# Side-chain changes in a nanobody against a VOC domain-containing protein

The site on this VOC domain-containing protein from Alphaproteobacteria poses a mixed chemical problem. Its strands present flexible methionines and aromatic rings beside acidic side chains and exposed backbone, so a binder must cover nonpolar surface while leaving polar groups with partners or access to water.

Target sequence: MSNGTPAWFELTTPDLHASLPFYERVAGWQIAMSPAAEHGGYRLASAPDGEAVAGIMTGQGQMPKGWSVYLAADDVDATVARAVELGGSILAGPMDIPHVGRFAAIADPQGVMVNLIADTRESAGSPFKQMEGGAGTGHGVWIELATPDPDAAFAFYGALFGWTKAGAMPMGEMGEYAFIGAGDAPPGAIMSSAATGAPARWNWYVEVPDIDAAIDTAKAEGGALLQGPDQIPGGAFSANIADAQGYQIGLVGHRAGGQ

Starting nanobody (VHH) sequence: EVQLVESGGGLVQPGGSLTLSCAASGSIDKSMIMAWYRQAPGKKRELVAGITYDGGSGYMDSVKGRFTISRDNAKNSVYLQMNSLRAEDTAVYYCAAFKPRPGYAGPLEQYWGQGTLVTVSS

Predicted structure:
């Protein structure tokens, strides 16, 4: 995994039993318990191609709930130290995860949480893929930061990972939708939480084979449509949904039988 | 209903210049962004540049400094001045108009032209 790229996605939920069938049906995941006893009943979600994409775990007490994003770090400890120098803070770790590698959770200077991972497994899957005609079904295809200060966010992640501002779409009074430069194609974008009204956090989007079917399934399984479906450049559609416990995830997919 | 018609494409040598034009029929709402996209053979359609009614512009980094987007609201037209053209700029260029939405969610009320071909070849 390249430094600063999306490396993993994780749901913390108070009701694991309700969450598993929801995501199996909406995202097409096969979800099983981690084979490592040290992982404490952690669930691994595999895409239809058999690759592990995401984890799901029970959260209790004061643990933040919902989806979170992991960025690959070549050296987690050095990245955390650098993050603190730049005005970020440590939320958890650095620590070893048995059979996986090194982990930390940080907040950036604007208080937005992100996870860091150095995955040492040679058999590690590819949780994130560029969207290509359904080949990434069940994988993350886009990450998106809403932040009070997009320029400060680019400076912070630029110092940690060498991210650049690869370009931007102007949105008038909503500010810019600024694309993250990290390798050959942007993995995502950064926008203003204040100007757009979006909650200040990292969001992510999973590819589904049919956007309308996924939305219908989400509603049937006790979730809700929050936004969309709306066509994006290239002909696919995006939507944001809430699962049955109210946790947001994005969907991207084509429309079957589209004219 | 808005219809968009591109013009100005053609064959040009590397290092050359072209100006693309896009005329809109019908009213362009002040909330609408006008933009140029391009699609090279075998590649996904990509943003080139966008411009607001008030002239705020944004560019993809691959064209920044070489391309300039401008807009004439009285003529309902948008232009793309392309300088220092390279072979990798060869593509069909599409004019678009849309109401933006925050985030990766697609824009409201999208309109697209049929495209104009730009070929950069020696």
């Amino acid at each position: 995994m390249s430094n600063g790229t999306p490396a993993w996605f994780e749901l913390t939920t108070p009701d694991l039993h309700a969450s598993l069938p929801f995501y199996e049906r909406v995202a097409g995941w096969q979800i099983a318990m981690s084979p490592a006893a040290e992982h404490g009943g952690y669930r691994l979600a595999s895409a239809p191609d058999g690759e592990a994409v995401a984890g799901i775990m029970t959260g209790q007490g004061q643990m933040p709930k919902g989806w979170s994003v992991y960025l690959a770090a070549d050296d987690v400890d050095a990245t955390v130290a650098r993050a603190v120098e730049l005005g970020g803070s440590i939320l958890a770790g650095p620590m070893d995860i048995p059979h996986v590698g090194r982990f930390a959770a940080i907040a950036d200077p604007q208080g937005v949480m992100v996870n860091l991972i150095a995955d040492t497994r040679e058999s590690a899957g590819s949780p994130f893929k560029q969207m290509e005609g359904g080949a990434g079904t069940g994988h993350g295809v886009w990450i998106e930061l809403a932040t009070p200060d997009p320029d400060a966010a680019f400076a912070f992640y630029g110092a940690l990972f060498g991210w650049t501002k690869a370009g931007a779409m102007p949105m008038g009074e909503m500010g810019e939708y600024a694309f993250i430069g990290a390798g050959d194609a942007p993995p995502g974008a950064i926008m203003s939480s204040a100007a757009t009204g979006a909650p200040a956090r990292w969001n992510w989007y999973v590819e589904v084979p049919d956007i309308d079917a996924a939305i219908d399934t989400a509603k049937a399984e006790g979730g809700a449509l929050l936004q969309g479906p709306d066509q994006i450049p290239g002909g696919a559609f995006s939507a944001n949904i809430a699962d049955a416990q109210g946790y947001q995830i994005g969907l991207v997919g084509h429309r079957a039988g589209g004219q | 209903e808005v219809q968009l018609v591109e013009s100005g494409g053609g064959l040009v040598q590397p290092g050359g210049s072209l100006t693309l034009s896009c005329a809109a029929s019908g009213s362009i709402d002040k909330s609408m962004i006008m933009a140029w996209y391009r699609q090279a053979p075998g590649k996904k359609r990509e943003l080139v540049a966008g411009i607001t009614y008030d002239g705020g512009s944004g560019y993809m980094d691959s064209v920044k400094g070489r391309f300039t987007i401008s807009r004439d609201n009285a003529k309902n037209s948008v232009y793309l001045q392309m300088n220092s053209l390279r072979a990798e700029d060869t593509a069909v260029y599409y004019c678009a108009a849309f109401k933006p939405r925050p985030g990766y969610a697609g824009p409201l009320e999208q309109y697209w032209g049929q495209g104009t071909l730009v070929t950069v070849s020696s």

All structures and binding outcomes here are computed predictions, not measurements. Numbering is sequential along each chain rather than by an antibody scheme; every residue named from 131 upward is the target's, and the rest are the binder's.

Initially, binder Y59 and D61 pair backbone to backbone with target A168 and A166, while L47 covers M169 and F179. In CDR3, Y104 sits among target W142, Y205, I232 and V252, and R101 forms a salt bridge with D230. Each mutant derives from, and is compared with, the baseline: the best design so far.

## 1. G58W/Y59W/A105R/G106L

G58W/Y59W/A105R/G106L is predicted to be severely damaging. In the baseline, G58 lies near target A168 and P170, Y59 pairs with A168, A105 rests on Q227, and the G106 backbone hydrogen-bonds to S238. The mutant has no reliable pose. Every change adds bulk, so crowding is plausible, but none can be singled out.

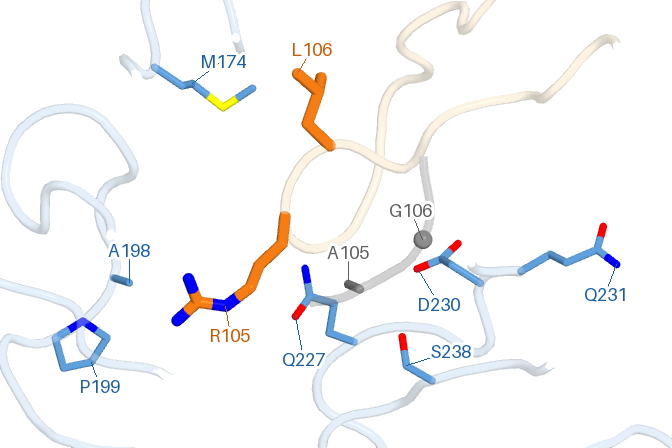
A105R/G106L laid onto the earlier pose near target Q227, D230 and S238, with old side chains gray, new ones orange and target residues blue. In every panel, a dashed line is a polar contact in that particular model; the text follows the consensus of the predictions, so the two can differ.

## 2. T52S/Y59L/G103D/Q110Y

The prediction for T52S/Y59L/G103D/Q110Y is damaging. Beforehand, T52 contacts target P170, Y59 pairs with A168, Q110 hydrogen-bonds to the Q231 backbone, and G103 grazes E144, Y177 and M191. An aspartate near E144 could be repelled, although this remains an inference because the mutant cannot be placed confidently.

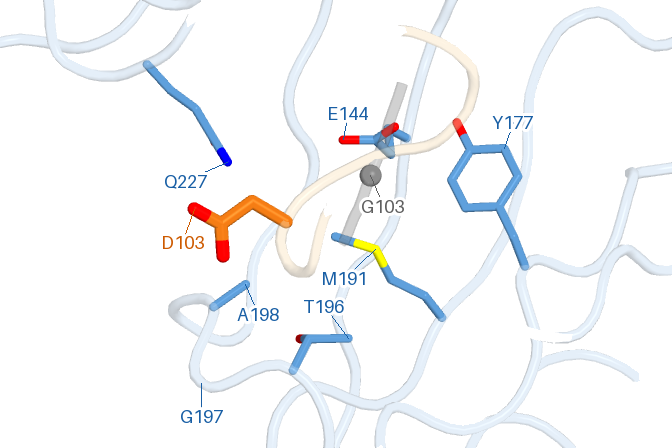
G103D with target E144, Y177 and M191.

## 3. F98L

F98L is predicted to be strongly advantageous and becomes the baseline. The CDR3 phenylalanine packs against target M169, whereas leucine only brushes it. Y104 also loses backbone hydrogen bonds to E144 and S238, and A105 leaves Q227. These losses do not explain the gain; perhaps the smaller side chain lets the loop settle more comfortably.

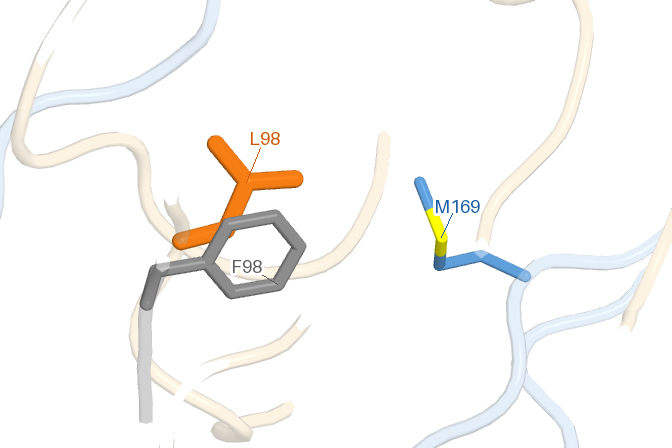
F98L beside target M169.

## 4. T52N/S57I/Y59F/E109W

Combining T52N/S57I/Y59F/E109W is predicted to be highly damaging, and no dependable pose emerges. The CDR2 changes lie along target A168 and P170. Baseline E109 pairs with the Q231 backbone and packs against Q231 and I232, an arrangement that a large indole might disrupt, though its effect is not isolated.

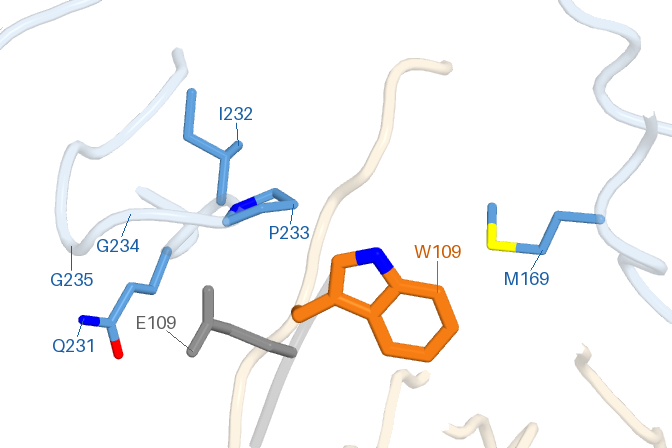
E109W with target Q231, I232 and P233.

## 5. I33L/G56D/G58N/G106N

I33L/G56D/G58N/G106N is predicted to be severely damaging. Baseline I33, in CDR1, lies against target P170 and M171; G56 and G58 skim P170, and G106 skims Y177. The mutant's placement is uncertain. Glycine permits close approaches and unusual backbone angles, which these replacements may restrict.

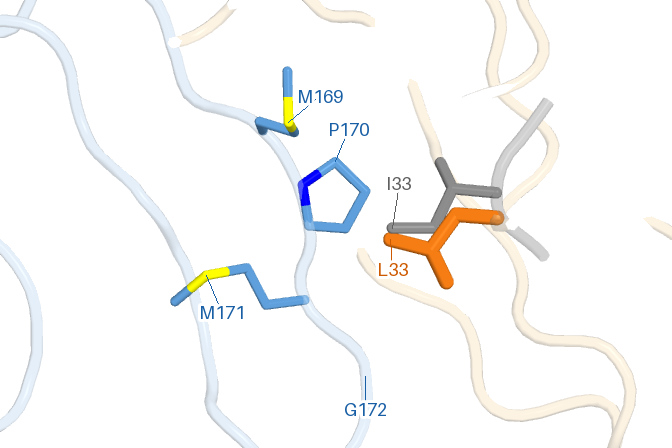
I33L with target M169, P170 and M171.

## 6. S57T

S57T is predicted to be tolerated, with essentially no difference, and the baseline stays. Serine and threonine both make only glancing contact with target P170, suggesting that this CDR2 position has room for a methyl group but little use for it.

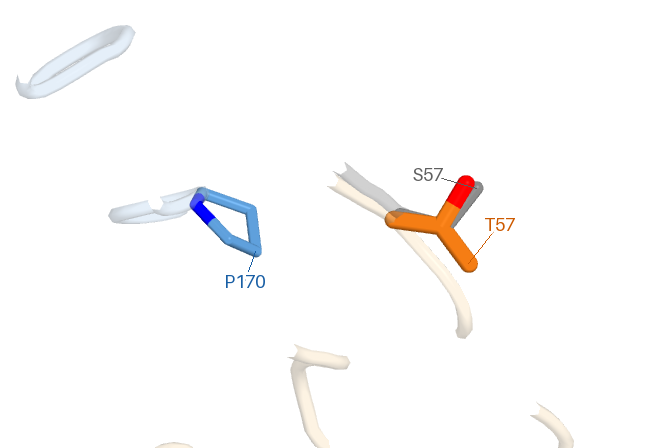
S57T beside target P170.

## 7. G50Y/S57W/P102N/L108N

For G50Y/S57W/P102N/L108N, the predicted effect is strongly damaging. Baseline G50 and S57 lightly touch target P170, and L108 rests on D230. P102 packs against M171, Y177 and M191 while its backbone hydrogen-bonds to Q227. Without a trustworthy mutant pose, crowding in CDR2 and lost nonpolar packing in CDR3 both remain possible causes.

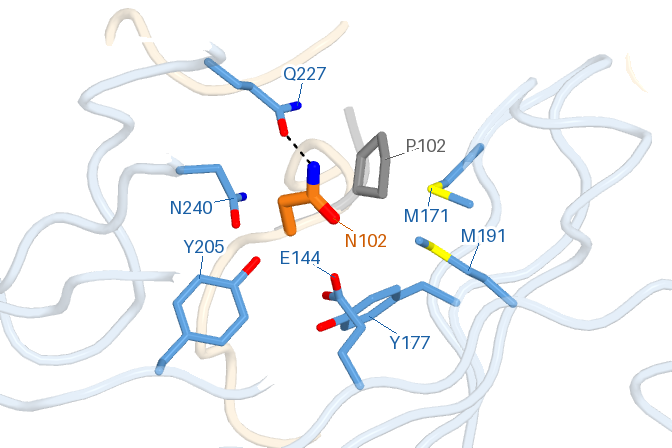
P102N among target M171, Y177, M191 and Q227.

## 8. I33V

Alone, I33V is predicted to be tolerated, about level with the baseline, and is not retained. The shorter side chain trades packing with target P170 and M171 for M169, while the Y104 backbone gains hydrogen bonds to E144 and Y177. These exchanges appear to balance.

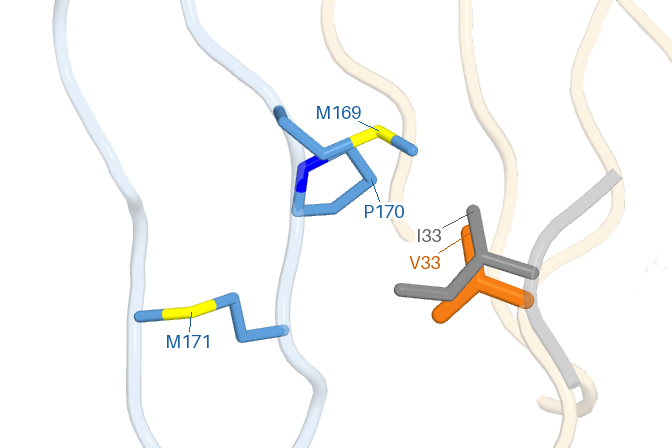
I33V with target M169, P170 and M171.

## 9. E109D

E109D is predicted to be damaging. Glutamate pairs through its backbone with target Q231 and packs against Q231 and I232; aspartate keeps no persistent contact, although Y104 gains packing with S238. Since charge is preserved, side-chain length or backbone preference probably matters here.

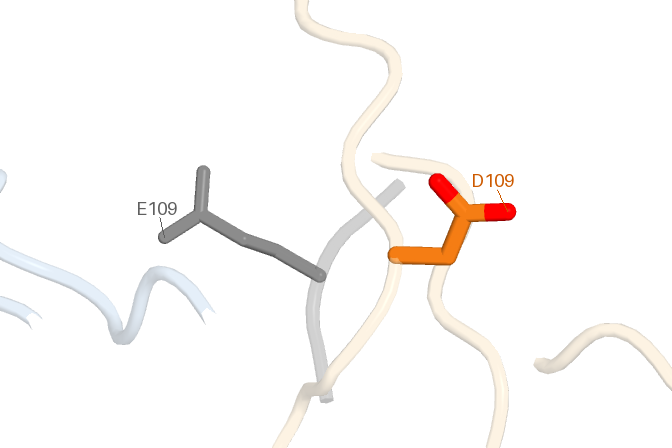
E109D, with the old binder laid onto the new pose and no target residue close enough to draw.

## 10. Y104F

Y104F is predicted to be severely damaging. Without its hydroxyl, the ring still meets target W142, Y205, I232 and V252, losing V141 while the residue gains backbone hydrogen bonds to E144 and Y205. These modest differences do not account for so large a penalty.

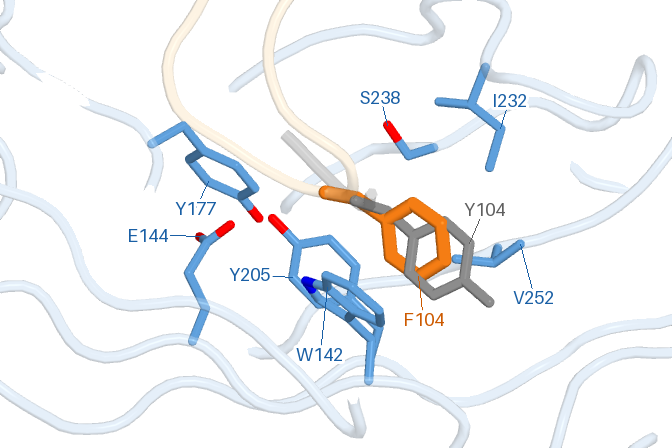
Y104F among target W142, Y205, I232 and V252.

## 11. I33L/P100E/A105S/E109Q

Together, I33L/P100E/A105S/E109Q are predicted to be highly damaging. E100 packs against target M171, which proline only grazed, and S105 keeps the W142 contact while adding a backbone hydrogen bond to Y177. However, L33 loses packing with P170 and M171, and Q109 gives up the backbone pairing with Q231. The losses may outweigh the gains, consistent with E109D.

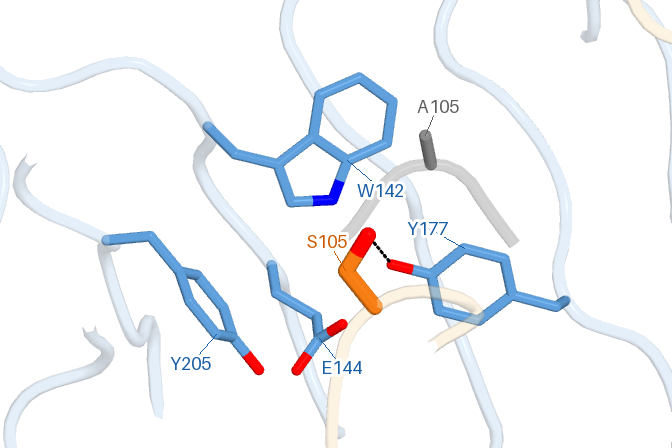
A105S near target W142 and Y177, with the old binder laid onto the new pose.

## 12. S57T/Y104P/A105G/L108R

S57T/Y104P/A105G/L108R is predicted to be advantageous, and all four changes join F98L in the baseline. P104 retains target W142, Y205 and V252, exchanging V141 and I232 for M131 and S238. R108 keeps leucine's packing against D230 and adds a salt bridge to it, plus a hydrogen bond to S238.

G105 touches W142 more lightly than alanine did, T57 remains peripheral, and Y37 loses P233. Charge complementarity and a compact, rigid ring against the aromatic residues are plausible benefits, but neither is tested separately.

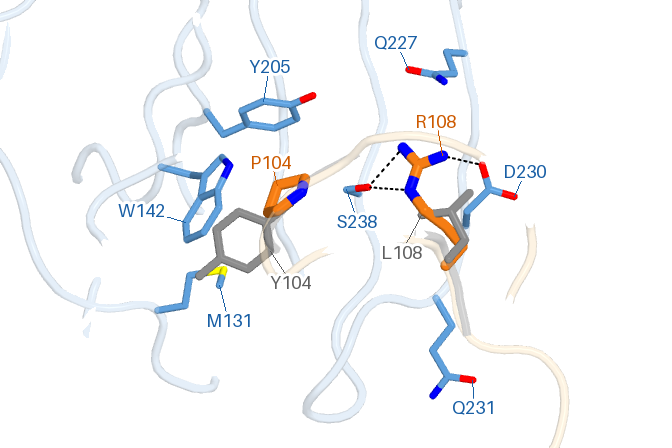
Y104P/L108R with target W142, Y205, D230 and S238.

## 13. G56W

The predicted effect of G56W is damaging. Like glycine, tryptophan only brushes target P170, adding a light touch on G172. Elsewhere, R108 gains packing with I232, and E109 hydrogen-bonds to the G234 backbone. The contacts leave the penalty unexplained, though a large ring with little to pack against may be costly.

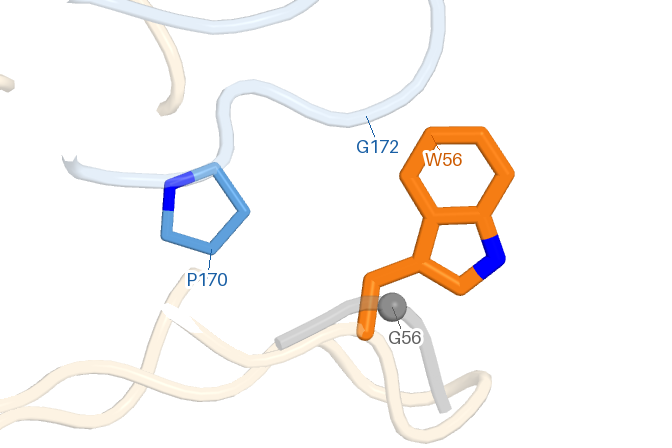
G56W beside target P170 and G172.

## 14. G58E

G58E is predicted to be strongly damaging. Glycine lies close to target A168 and P170, whereas glutamate finds no lasting partner and the binder shifts. S31, P100 and R101 gain packing, but I33 leaves P170, L47 leaves M169, and K44 loses a salt bridge with E132. There is probably little room for a charged side chain beside the paired backbones.

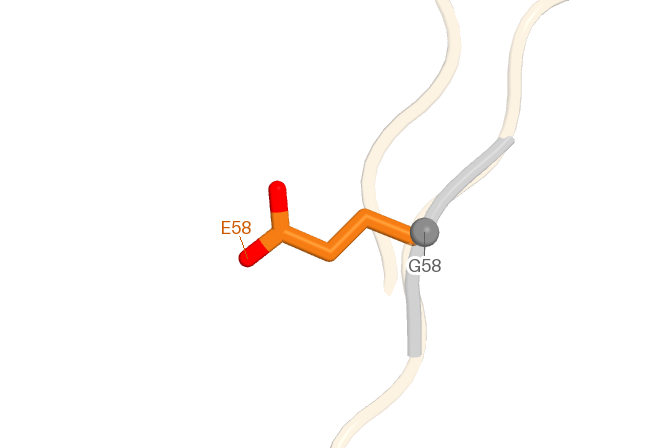
G58E, with the old binder laid onto the new pose and no target residue near enough to show.

## 15. G56S/R101G/P107M/Q110P

G56S/R101G/P107M/Q110P is predicted to be strongly advantageous, and all four changes enter the baseline. M107 keeps proline's contact with target M169 and also reaches P233. P110 packs against Q231, where glutamine no longer had a stable contact, while S56 still only skims P170.

Both position 101 and K99 lose salt bridges to D230, and P102 leaves M171 and Y177. Meanwhile, P100 settles onto M171 and M174, and Y37 regains P233. Better nonpolar fit may outweigh the lost charge pairs, particularly as R108 still engages D230, but the credit belongs to the combination.

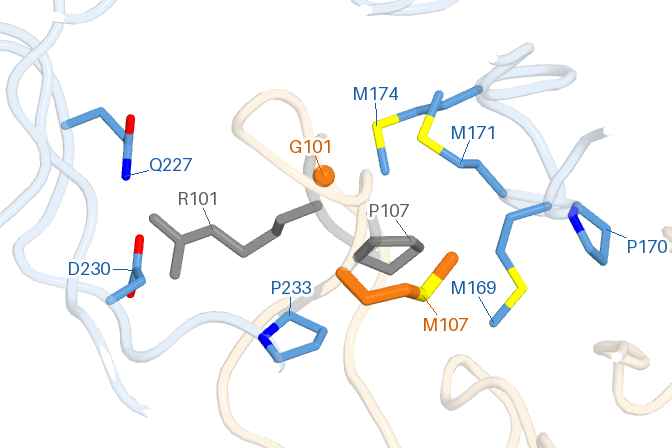
P107M/R101G with target M169, M171, D230 and P233.

## 16. S31K/I33V/P104F/R108E

S31K/I33V/P104F/R108E is predicted to be severely damaging. Position 31 stays off the target, and V33 adds packing with M169. F104 keeps W142, Y205 and I232, loses M131, and gains other packing and backbone hydrogen bonds. E108 replaces the D230 salt bridge with a like-charge approach, while P100 loses M174 and M107 loses M169. Repulsion is a likely contributor, although it is not isolated.

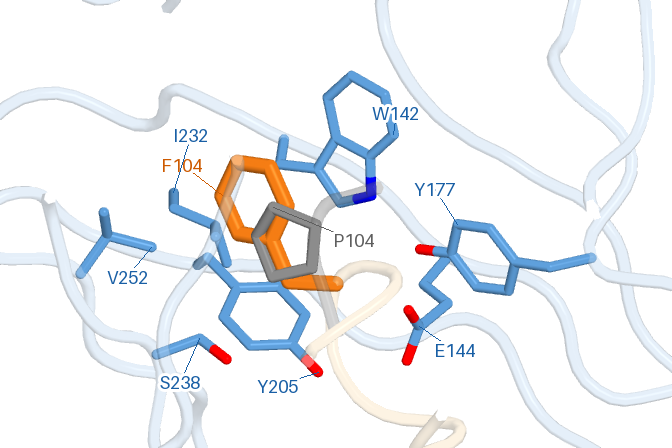
P104F among target W142, Y205, I232 and V252.

## What the target wants from a binder

The best design is mutant 15, predicted to bind far better than the start. It carries G56S/S57T/F98L/R101G/Y104P/A105G/P107M/L108R/Q110P.

Final sequence: EVQLVESGGGLVQPGGSLTLSCAASGSIDKSMIMAWYRQAPGKKRELVAGITYDGSTGYMDSVKGRFTISRDNAKNSVYLQMNSLRAEDTAVYYCAALKPGPGPGGMREPYWGQGTLVTVSS

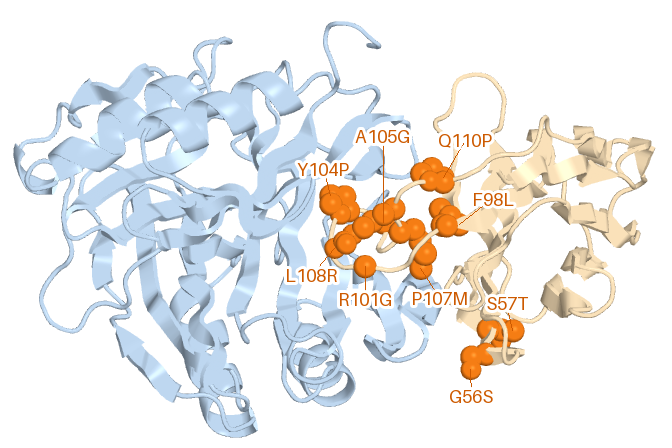
The final complex, with the target pale blue, the binder pale orange and side chains that differ from the start as orange spheres.

The predictions favor a binder that pairs its backbone with the target's, through Y59 and D61 at A168 and A166 and through E109 at Q231, and covers the surrounding surface with nonpolar side chains. L47 and M107 cover target M169, P100 meets M171 and M174, and P104 faces W142 and Y205. Leucine over phenylalanine at 98 is the only isolated gain. P104, M107, P110 and the arginine at 108 opposite target D230 are favored within combinations.

The predictions also favor keeping glycine at 58 and glutamate at 109, despite the latter's nearness to D230, while threonine at 57 and valine at 33 are tolerated. They argue against tryptophan at 56, phenylalanine at 104 and, less directly, an acidic residue at 108 or added bulk along CDR2.